Q: A lysine, the second of an adjacent pair on a helix, stands out at the site on our target, the protein with UniProt accession Q0ATU2.

The target sequence is: MLDKKARIRTSREYRNVFEKGKRLSGRFLIIYYVENALDNNRFGFITNKKIGMAVIRNRIKRQLRAIVREYQGQVKNKHDIVLVARAGIGKSSFEGMEKDYIAIMKKAGLFARNANKID

The starting antibody Fv is: VH: QVQLVQSGAEVKKPGASVKVSCKASGYTFTSYDINWVRQATGQGLEWMGWMNPYSGNTGYAQKFQGRVTMTRNTSISTAYMELSSLRSEDTAVYYCARDLSYYETAYFDYWGQGTTVTVSS VL: QSVLTQPPSVSAAPGQKVTISCSGSSSNIGDNYVSWYQQLPGTAPKLLIYDNDKRPSGIPDRFSGSKSGTSATLGITGLQTGDEADYYCGTWDSSLSAEYVFGGGTKLTVL

Folding the sequences together gives this model.
Amino acid sequence: MLDKKARIRTSREYRNVFEKGKRLSGRFLIIYYVENALDNNRFGFITNKKIGMAVIRNRIKRQLRAIVREYQGQVKNKHDIVLVARAGIGKSSFEGMEKDYIAIMKKAGLFARNANKID
Amino acid sequence: QVQLVQSGAEVKKPGASVKVSCKASGYTFTSYDINWVRQATGQGLEWMGWMNPYSGNTGYAQKFQGRVTMTRNTSISTAYMELSSLRSEDTAVYYCARDLSYYETAYFDYWGQGTTVTVSS
Amino acid sequence: QSVLTQPPSVSAAPGQKVTISCSGSSSNIGDNYVSWYQQLPGTAPKLLIYDNDKRPSGIPDRFSGSKSGTSATLGITGLQTGDEADYYCGTWDSSLSAEYVFGGGTKLTVL
């Protein structure tokens, strides 16, 4: 479960990441990320209407939150990070989303040096 | 500066196909969807579909399902819309438009200049 | 026979205020954010309002948007002759196949 302080909550917070942050695209995900002035990371999740009906979008949000929760201890602190689900994500598996997330986060340099640890 | 530059006007006969191009510049092409919208003379806007340049995935309006194909070539940052089995009712200006919708809203922030397609016998 | 219903035309004098309505249903305006587009004569449409009430950079604050229930409204104050255009609302419709829909358009005349 993501802590309340680890969530991007307001439209202004989201817009700051979109306007000032860096962007990287993966197969199923796009991330936007920017340094913040806090002691911690904050995560936001966006699903597009083009993905499907609300129930499908909510399922994908829950899956992405679970992935982020699993790896959050490996993420460099002091970043606001927004995950945007791409239209093709509905055809991916949980494992496919997870691999895409790991690949993007490594490419962005957002994992700490112990990001390669296996459970 | 974001730009979408479309191919030139086309004149076609009924039953033919047309393929309109839309070259993107000023942004990362694979990071935003391209939508196609048409407008017959003196009429309103009609949405045709979207295409995701990263995956190649599409979503077509049901009216055009089976007649429209939206594709891209990522190496030249160009989107394409092909409409087959043309009829006189397909005479319109065809626009490409960029989709800034990366949260629960959808809107088209940049538009191409339009391509006039005339279908006449 | 647009899914979203707009008046065909509106008019007012320079300096006056107008509103343009857009009526839909729960599956489109009710569930989804609304955008407005301006189309000047002979040109491509231009984004005017997004997310119901937000203006992109470069759009003056005399243009405003709002949404209530299944209806959306575009407001224009301080009308100028350069505001003569067609105005379209647009949104996703979440019913059968998740299609984007436009209103039929409203022609604004500044008299």

How should I read your answers?

A: Every structure and binding outcome here is computed, and none is measured. Binder residues carry H: for the heavy chain or L: for the light, and target residues have no prefix. Numbering is sequential along each chain. Each design is compared with the template, the best one so far.

Q: Is binding worse or better with H:T105Y and H:A106S in CDR-H3?

A: Neither; it is predicted to be just as poor. One mutation adds an aromatic ring and the other a hydroxyl, but the Fv has no reliable placement on the target with or without them.

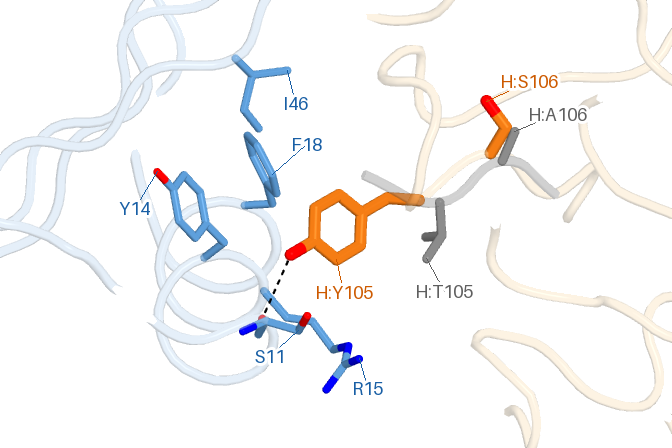
H:T105Y and H:A106S near target Tyr14, Arg15 and Phe18, with the old binder overlaid on the new pose, old side chains gray, new ones orange and target residues blue. In every panel, a dashed line is a polar contact in that particular model; the text follows the consensus of the predictions, so the two can differ.

Q: Does the design with H:S101E and H:A106S retain, exceed or fall short of the template's binding?

A: It retains the same poor predicted binding. With this long acidic side chain in CDR-H3, the pose is still too uncertain for contacts to be read.

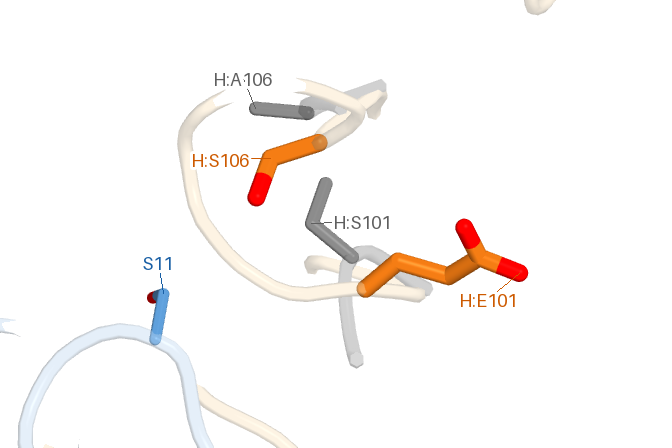
H:S101E and H:A106S with target Ser11, the old binder overlaid on the new pose.

Q: If we make H:N57Y in CDR-H2, do we lose affinity?

A: No, predicted affinity stays equally poor. Trading a small amide for an aromatic ring leaves the placement unresolved, and the starting Fv remains the template.

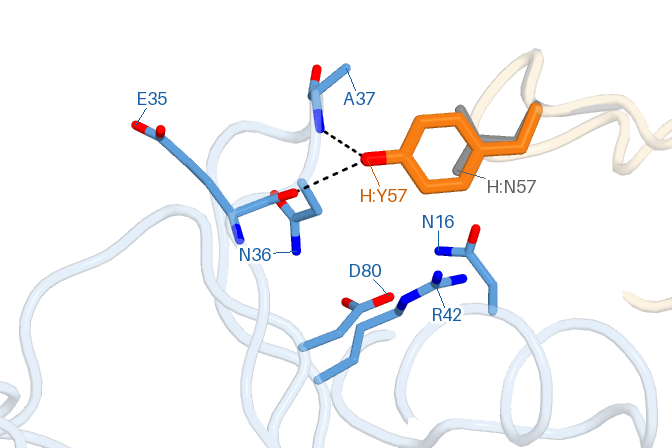
H:N57Y near target Glu35, Asn36 and Arg42, the old binder overlaid on the new pose.

Q: Is binding worse or better with H:Y103W and H:A106S?

A: Neither; the prediction is as poor as before. A larger ring in CDR-H3, together with the serine, still gives no dependable interface.

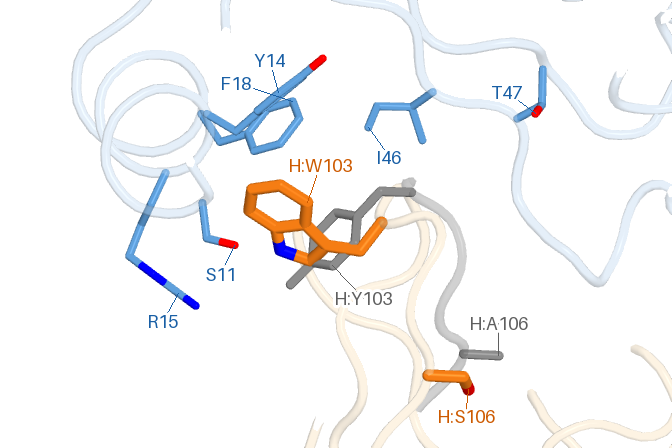
H:Y103W and H:A106S near target Tyr14, Arg15, Phe18 and Ile46.

Q: Does H:N57E match, exceed or fall short of the template?

A: It exceeds it in predicted binding and becomes the template. The pose remains uncertain, so no contact explains the gain. The target is rich in lysine and arginine, and a negative charge here may suit it better than neutral asparagine or tyrosine.

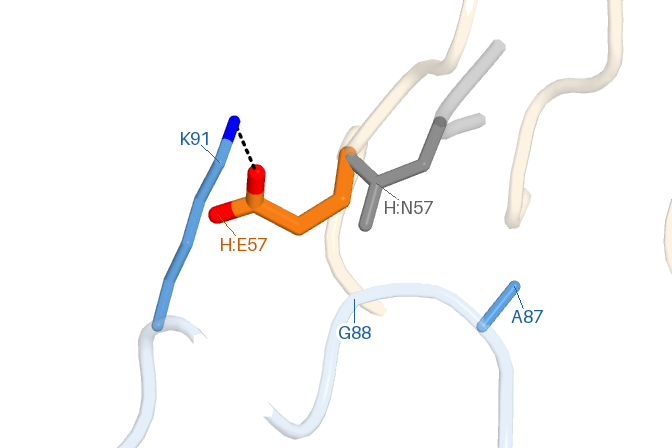
H:N57E near target Ala87, Gly88 and Lys91.

Q: If we make H:E57N and H:A106S, plus L:K54E in CDR-L2, do we lose affinity?

A: Yes, predicted affinity falls. Neither design has trustworthy contacts. Undoing the helpful H:Glu57 is the likeliest cause, though the other mutations may contribute.

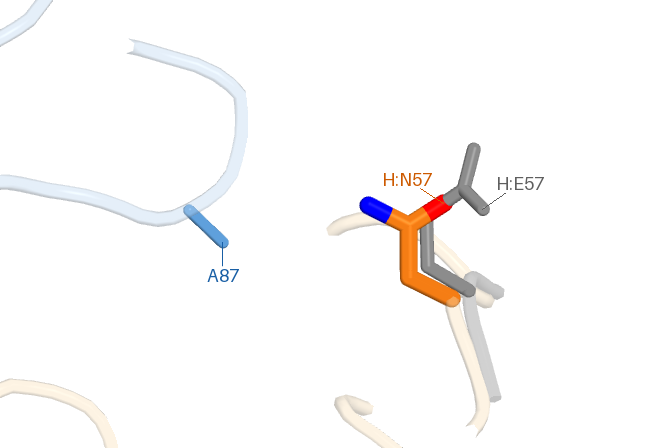
H:E57N with target Ala87, the old binder overlaid on the new pose.

Q: Is binding worse or better when H:E57N and H:A106S come with L:A98D in CDR-L3?

A: Worse, by prediction, and again without a settled pose. This design and the previous one both remove the acid at H:57 and add one to the light chain, which suggests that the position of the charge matters. H:Glu57 stays.

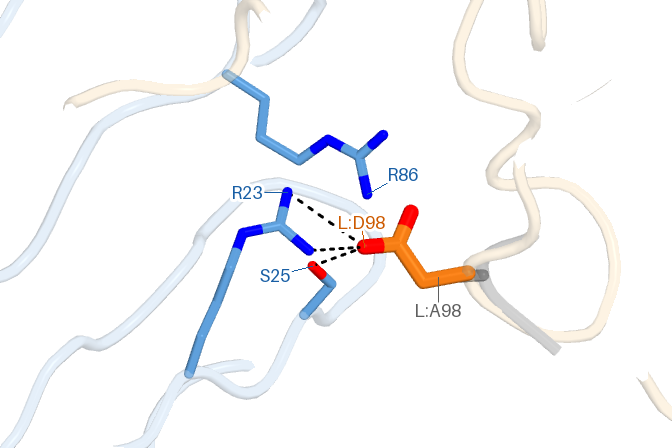
L:A98D near target Arg23, Ser25 and Arg86, the old binder overlaid on the new pose.

Q: Does combining H:A106S, L:N32T and L:L96P retain, exceed or fall short of the template's binding?

A: It exceeds it by a large predicted margin, and all three mutations enter the template. The Fv now takes a well-defined pose. H:Ser106 only grazes Asn48 and Lys50, while L:Thr32 in CDR-L1 and L:Pro96 in CDR-L3 make no consistent contact with the target.

Those contacts do not explain so large a gain. The mutations may shape the loops, for instance through proline's restricted backbone, but none can be credited alone. H:A106S also appears in earlier designs that bring no improvement.

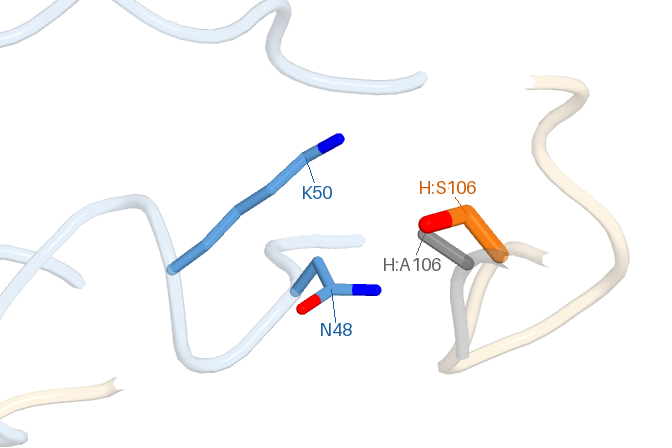
H:A106S beside target Asn48 and Lys50.

Q: If we make H:S31G, H:L100Y, H:S101D, L:D53N and L:E99D, do we lose affinity?

A: No, we gain predicted affinity, and all five are carried forward. The clearest change is in CDR-H3, where H:Ser101 offers only a backbone hydrogen bond to Tyr32. H:Asp101 keeps that, rests against Ile30 and Val84 in the target's strands, hydrogen-bonds to Asn48 and forms a salt bridge with Lys50. Meanwhile H:Thr105 gains a backbone hydrogen bond to Asn48, and H:Asp33 loses its salt bridge with Lys50.

In CDR-H1, H:Gly31 keeps the serine's bonds to Arg23 and Ser25, which need only backbone. H:Tyr100, like the leucine, just brushes Arg23 and Tyr32. Neither light-chain position has a lasting contact before or after.

H:Asp101 is thus the plausible contributor, though it is not isolated. The earlier glutamate there brings no gain, but it is longer and sits in a different background.

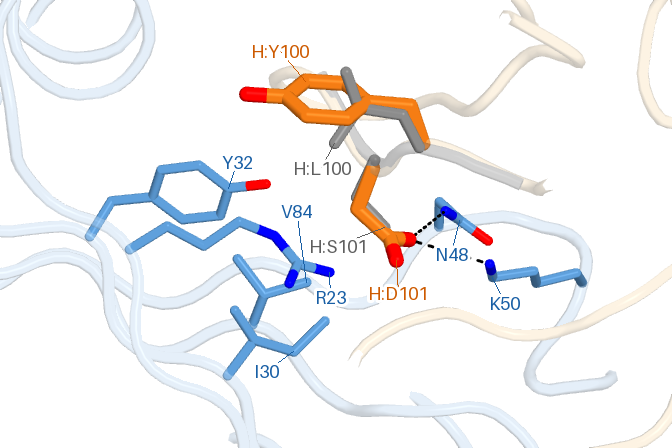
H:S101D and H:L100Y among target Arg23, Ile30, Tyr32, Asn48, Lys50 and Val84.

Q: Is binding worse or better with L:T32S and L:D99E?

A: Neither; modelled binding is about the same, so the template stands. L:Thr32 now lies against Lys49, and serine does likewise, suggesting that the methyl group is dispensable. Neither acid at L:99 in CDR-L3 engages the target steadily. H:Asp101 loses its hydrogen bond to Asn48 at no evident cost.

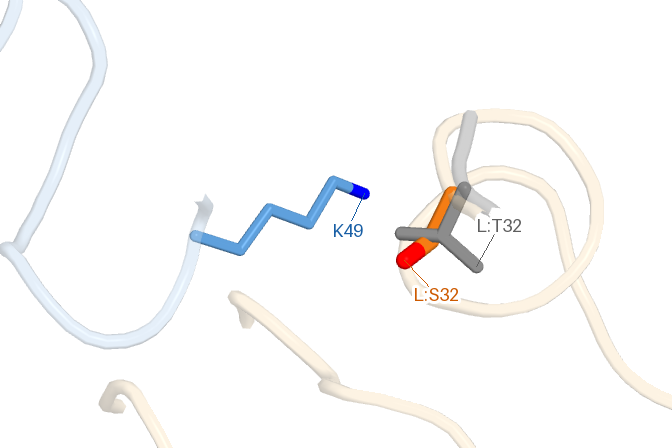
L:T32S beside target Lys49.

Q: Does the design with H:S55A, L:K54R and L:S94D retain, exceed or fall short of the template's binding?

A: It roughly retains it in the prediction and is not adopted. In CDR-H2, H:Ala55 leans on Arg27 as the serine does. L:Arg54 adds a salt bridge with Glu19 but, like the lysine, sits near the positive Arg15. In CDR-L3, L:Asp94 keeps the serine's packing against Lys49 and adds salt bridges with Lys49 and Arg57.

Elsewhere, H:Asp33 pairs with Lys50, H:Glu57 pairs with Arg27, and H:Asn52 hydrogen-bonds to Arg86. However, H:Gly31 loses its bond to Ser25, and H:Glu57 its packing against Gly88 and Lys91. Gains and losses may cancel.

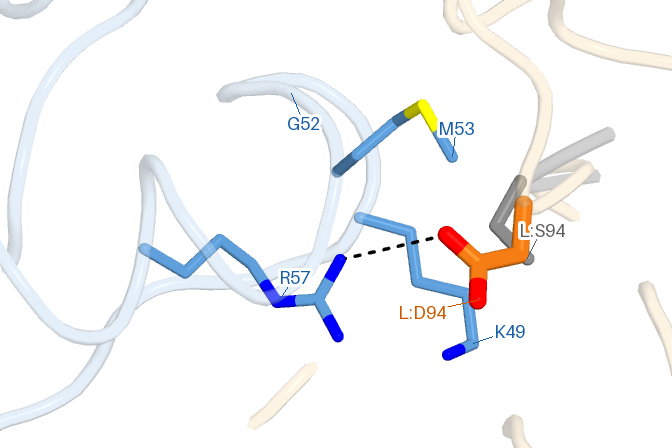
L:S94D near target Lys49, Gly52, Met53 and Arg57.

Q: If we make H:S55A alone, do we lose affinity?

A: No, predicted affinity is about level, and the template is unchanged. Either small side chain fits against Arg27, so the hydroxyl seems unnecessary. Nearby, H:Asn52 trades packing against Arg86 for a hydrogen bond, H:Glu57 shifts its packing from Gly88 and Lys91 to Phe28, and the backbone of H:Thr58 bonds to Lys91.

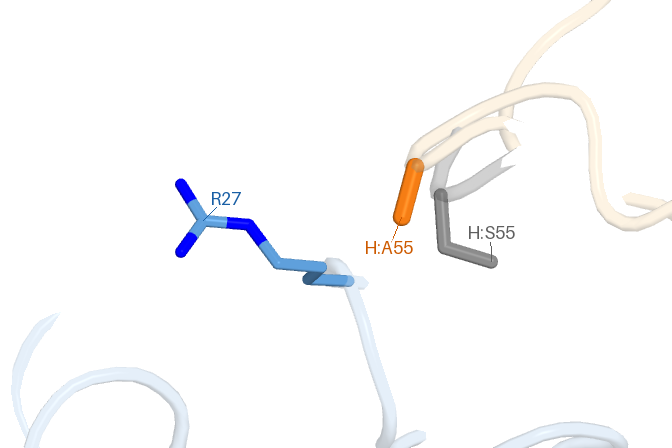
H:S55A beside target Arg27.

Q: Is binding worse or better with L:S94D alone?

A: Neither; computed binding hardly changes, and the serine stays. The aspartate again keeps the packing and adds salt bridges with Lys49 and Arg57. L:Trp92 gains contact with Lys49 and H:Thr58 a backbone bond to Lys91, while H:Asp101 loses its bond to Asn48. The new charge pairs may only repay the cost of displacing water, as is common on protein surfaces.

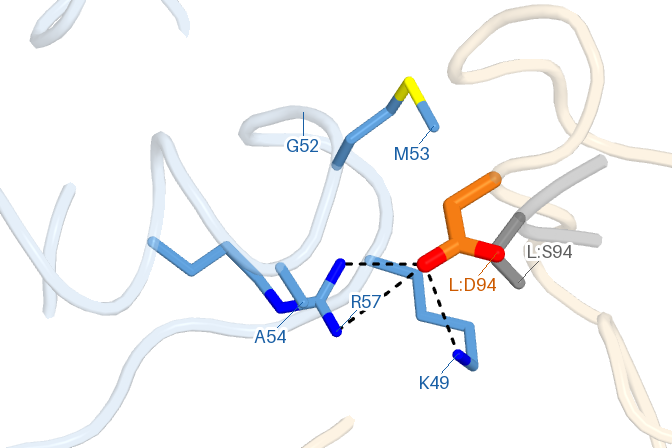
L:S94D with target Lys49, Met53, Ala54 and Arg57.

Q: Does H:S55A with L:K54R match, exceed or fall short of the template?

A: It about matches it in predicted binding, so neither mutation is kept. H:Ala55 preserves the Arg27 contact, and L:Arg54 reaches Glu19 while staying near Arg15, where repulsion probably persists. H:Asn52 again swaps packing for a hydrogen bond at Arg86. H:Glu57 gains a salt bridge with Arg27 but stops packing against Lys91, and H:Gly31 loses its bond to Ser25.

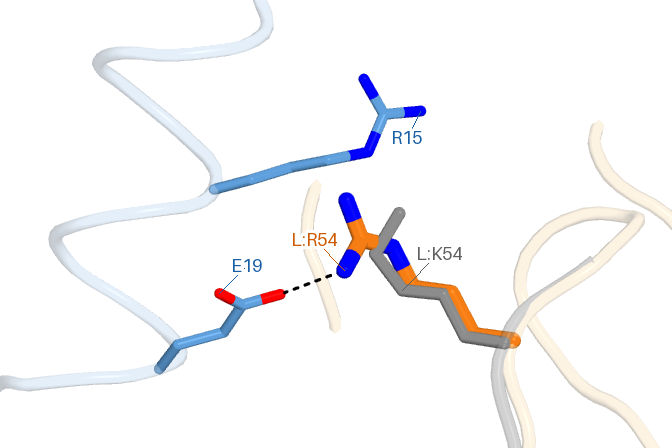
L:K54R near target Arg15 and Glu19.

Q: Which design is best overall?

A: The one carrying H:S31G, H:N57E, H:L100Y, H:S101D, H:A106S, L:N32T, L:D53N, L:L96P and L:E99D. It is predicted to bind far better than the start, with a confidently modelled interface.

Its sequence is: VH: QVQLVQSGAEVKKPGASVKVSCKASGYTFTGYDINWVRQATGQGLEWMGWMNPYSGETGYAQKFQGRVTMTRNTSISTAYMELSSLRSEDTAVYYCARDYDYYETSYFDYWGQGTTVTVSS VL: QSVLTQPPSVSAAPGQKVTISCSGSSSNIGDTYVSWYQQLPGTAPKLLIYDNNKRPSGIPDRFSGSKSGTSATLGITGLQTGDEADYYCGTWDSSPSADYVFGGGTKLTVL

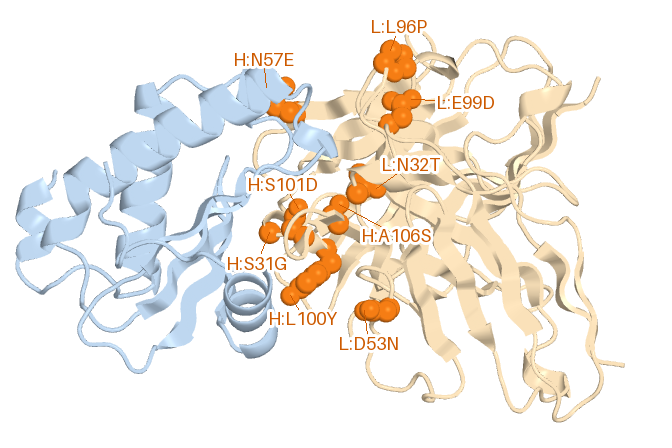
The whole final complex, with the target pale blue, the binder pale orange and side chains that differ from the start as orange spheres.

Q: What does this target want from a binder?

A: The predictions favor acids placed against particular basic residues. H:Asp99 and H:Asp101 pair with Lys50, the lysine we began with, while L:Trp92 and L:Ala98 pack against it. H:Glu57 pairs with Lys91, H:Asp33 with Arg86, L:Asp31 with Lys49 and L:Asp51 with Arg15. Of these, only H:Glu57 has a predicted benefit shown in isolation.

They also favor an interface with broad aromatic packing. H:Tyr102 and H:Tyr103 cover the helix from Ser11 to Glu19, H:Tyr54 lies on Gly26 and Arg27, and H:Trp50 on Ala87 and Gly88. Small residues suffice at H:31, which bonds through its backbone, and at H:55 and L:32. H:Ser106 and L:Pro96 are worth keeping, since they belong to the combination that settles the pose.

The predictions argue against giving up H:Glu57 for an acid elsewhere, and against counting every new salt bridge as a gain, since those from L:Asp94 and L:Arg54 leave expected binding about where it is.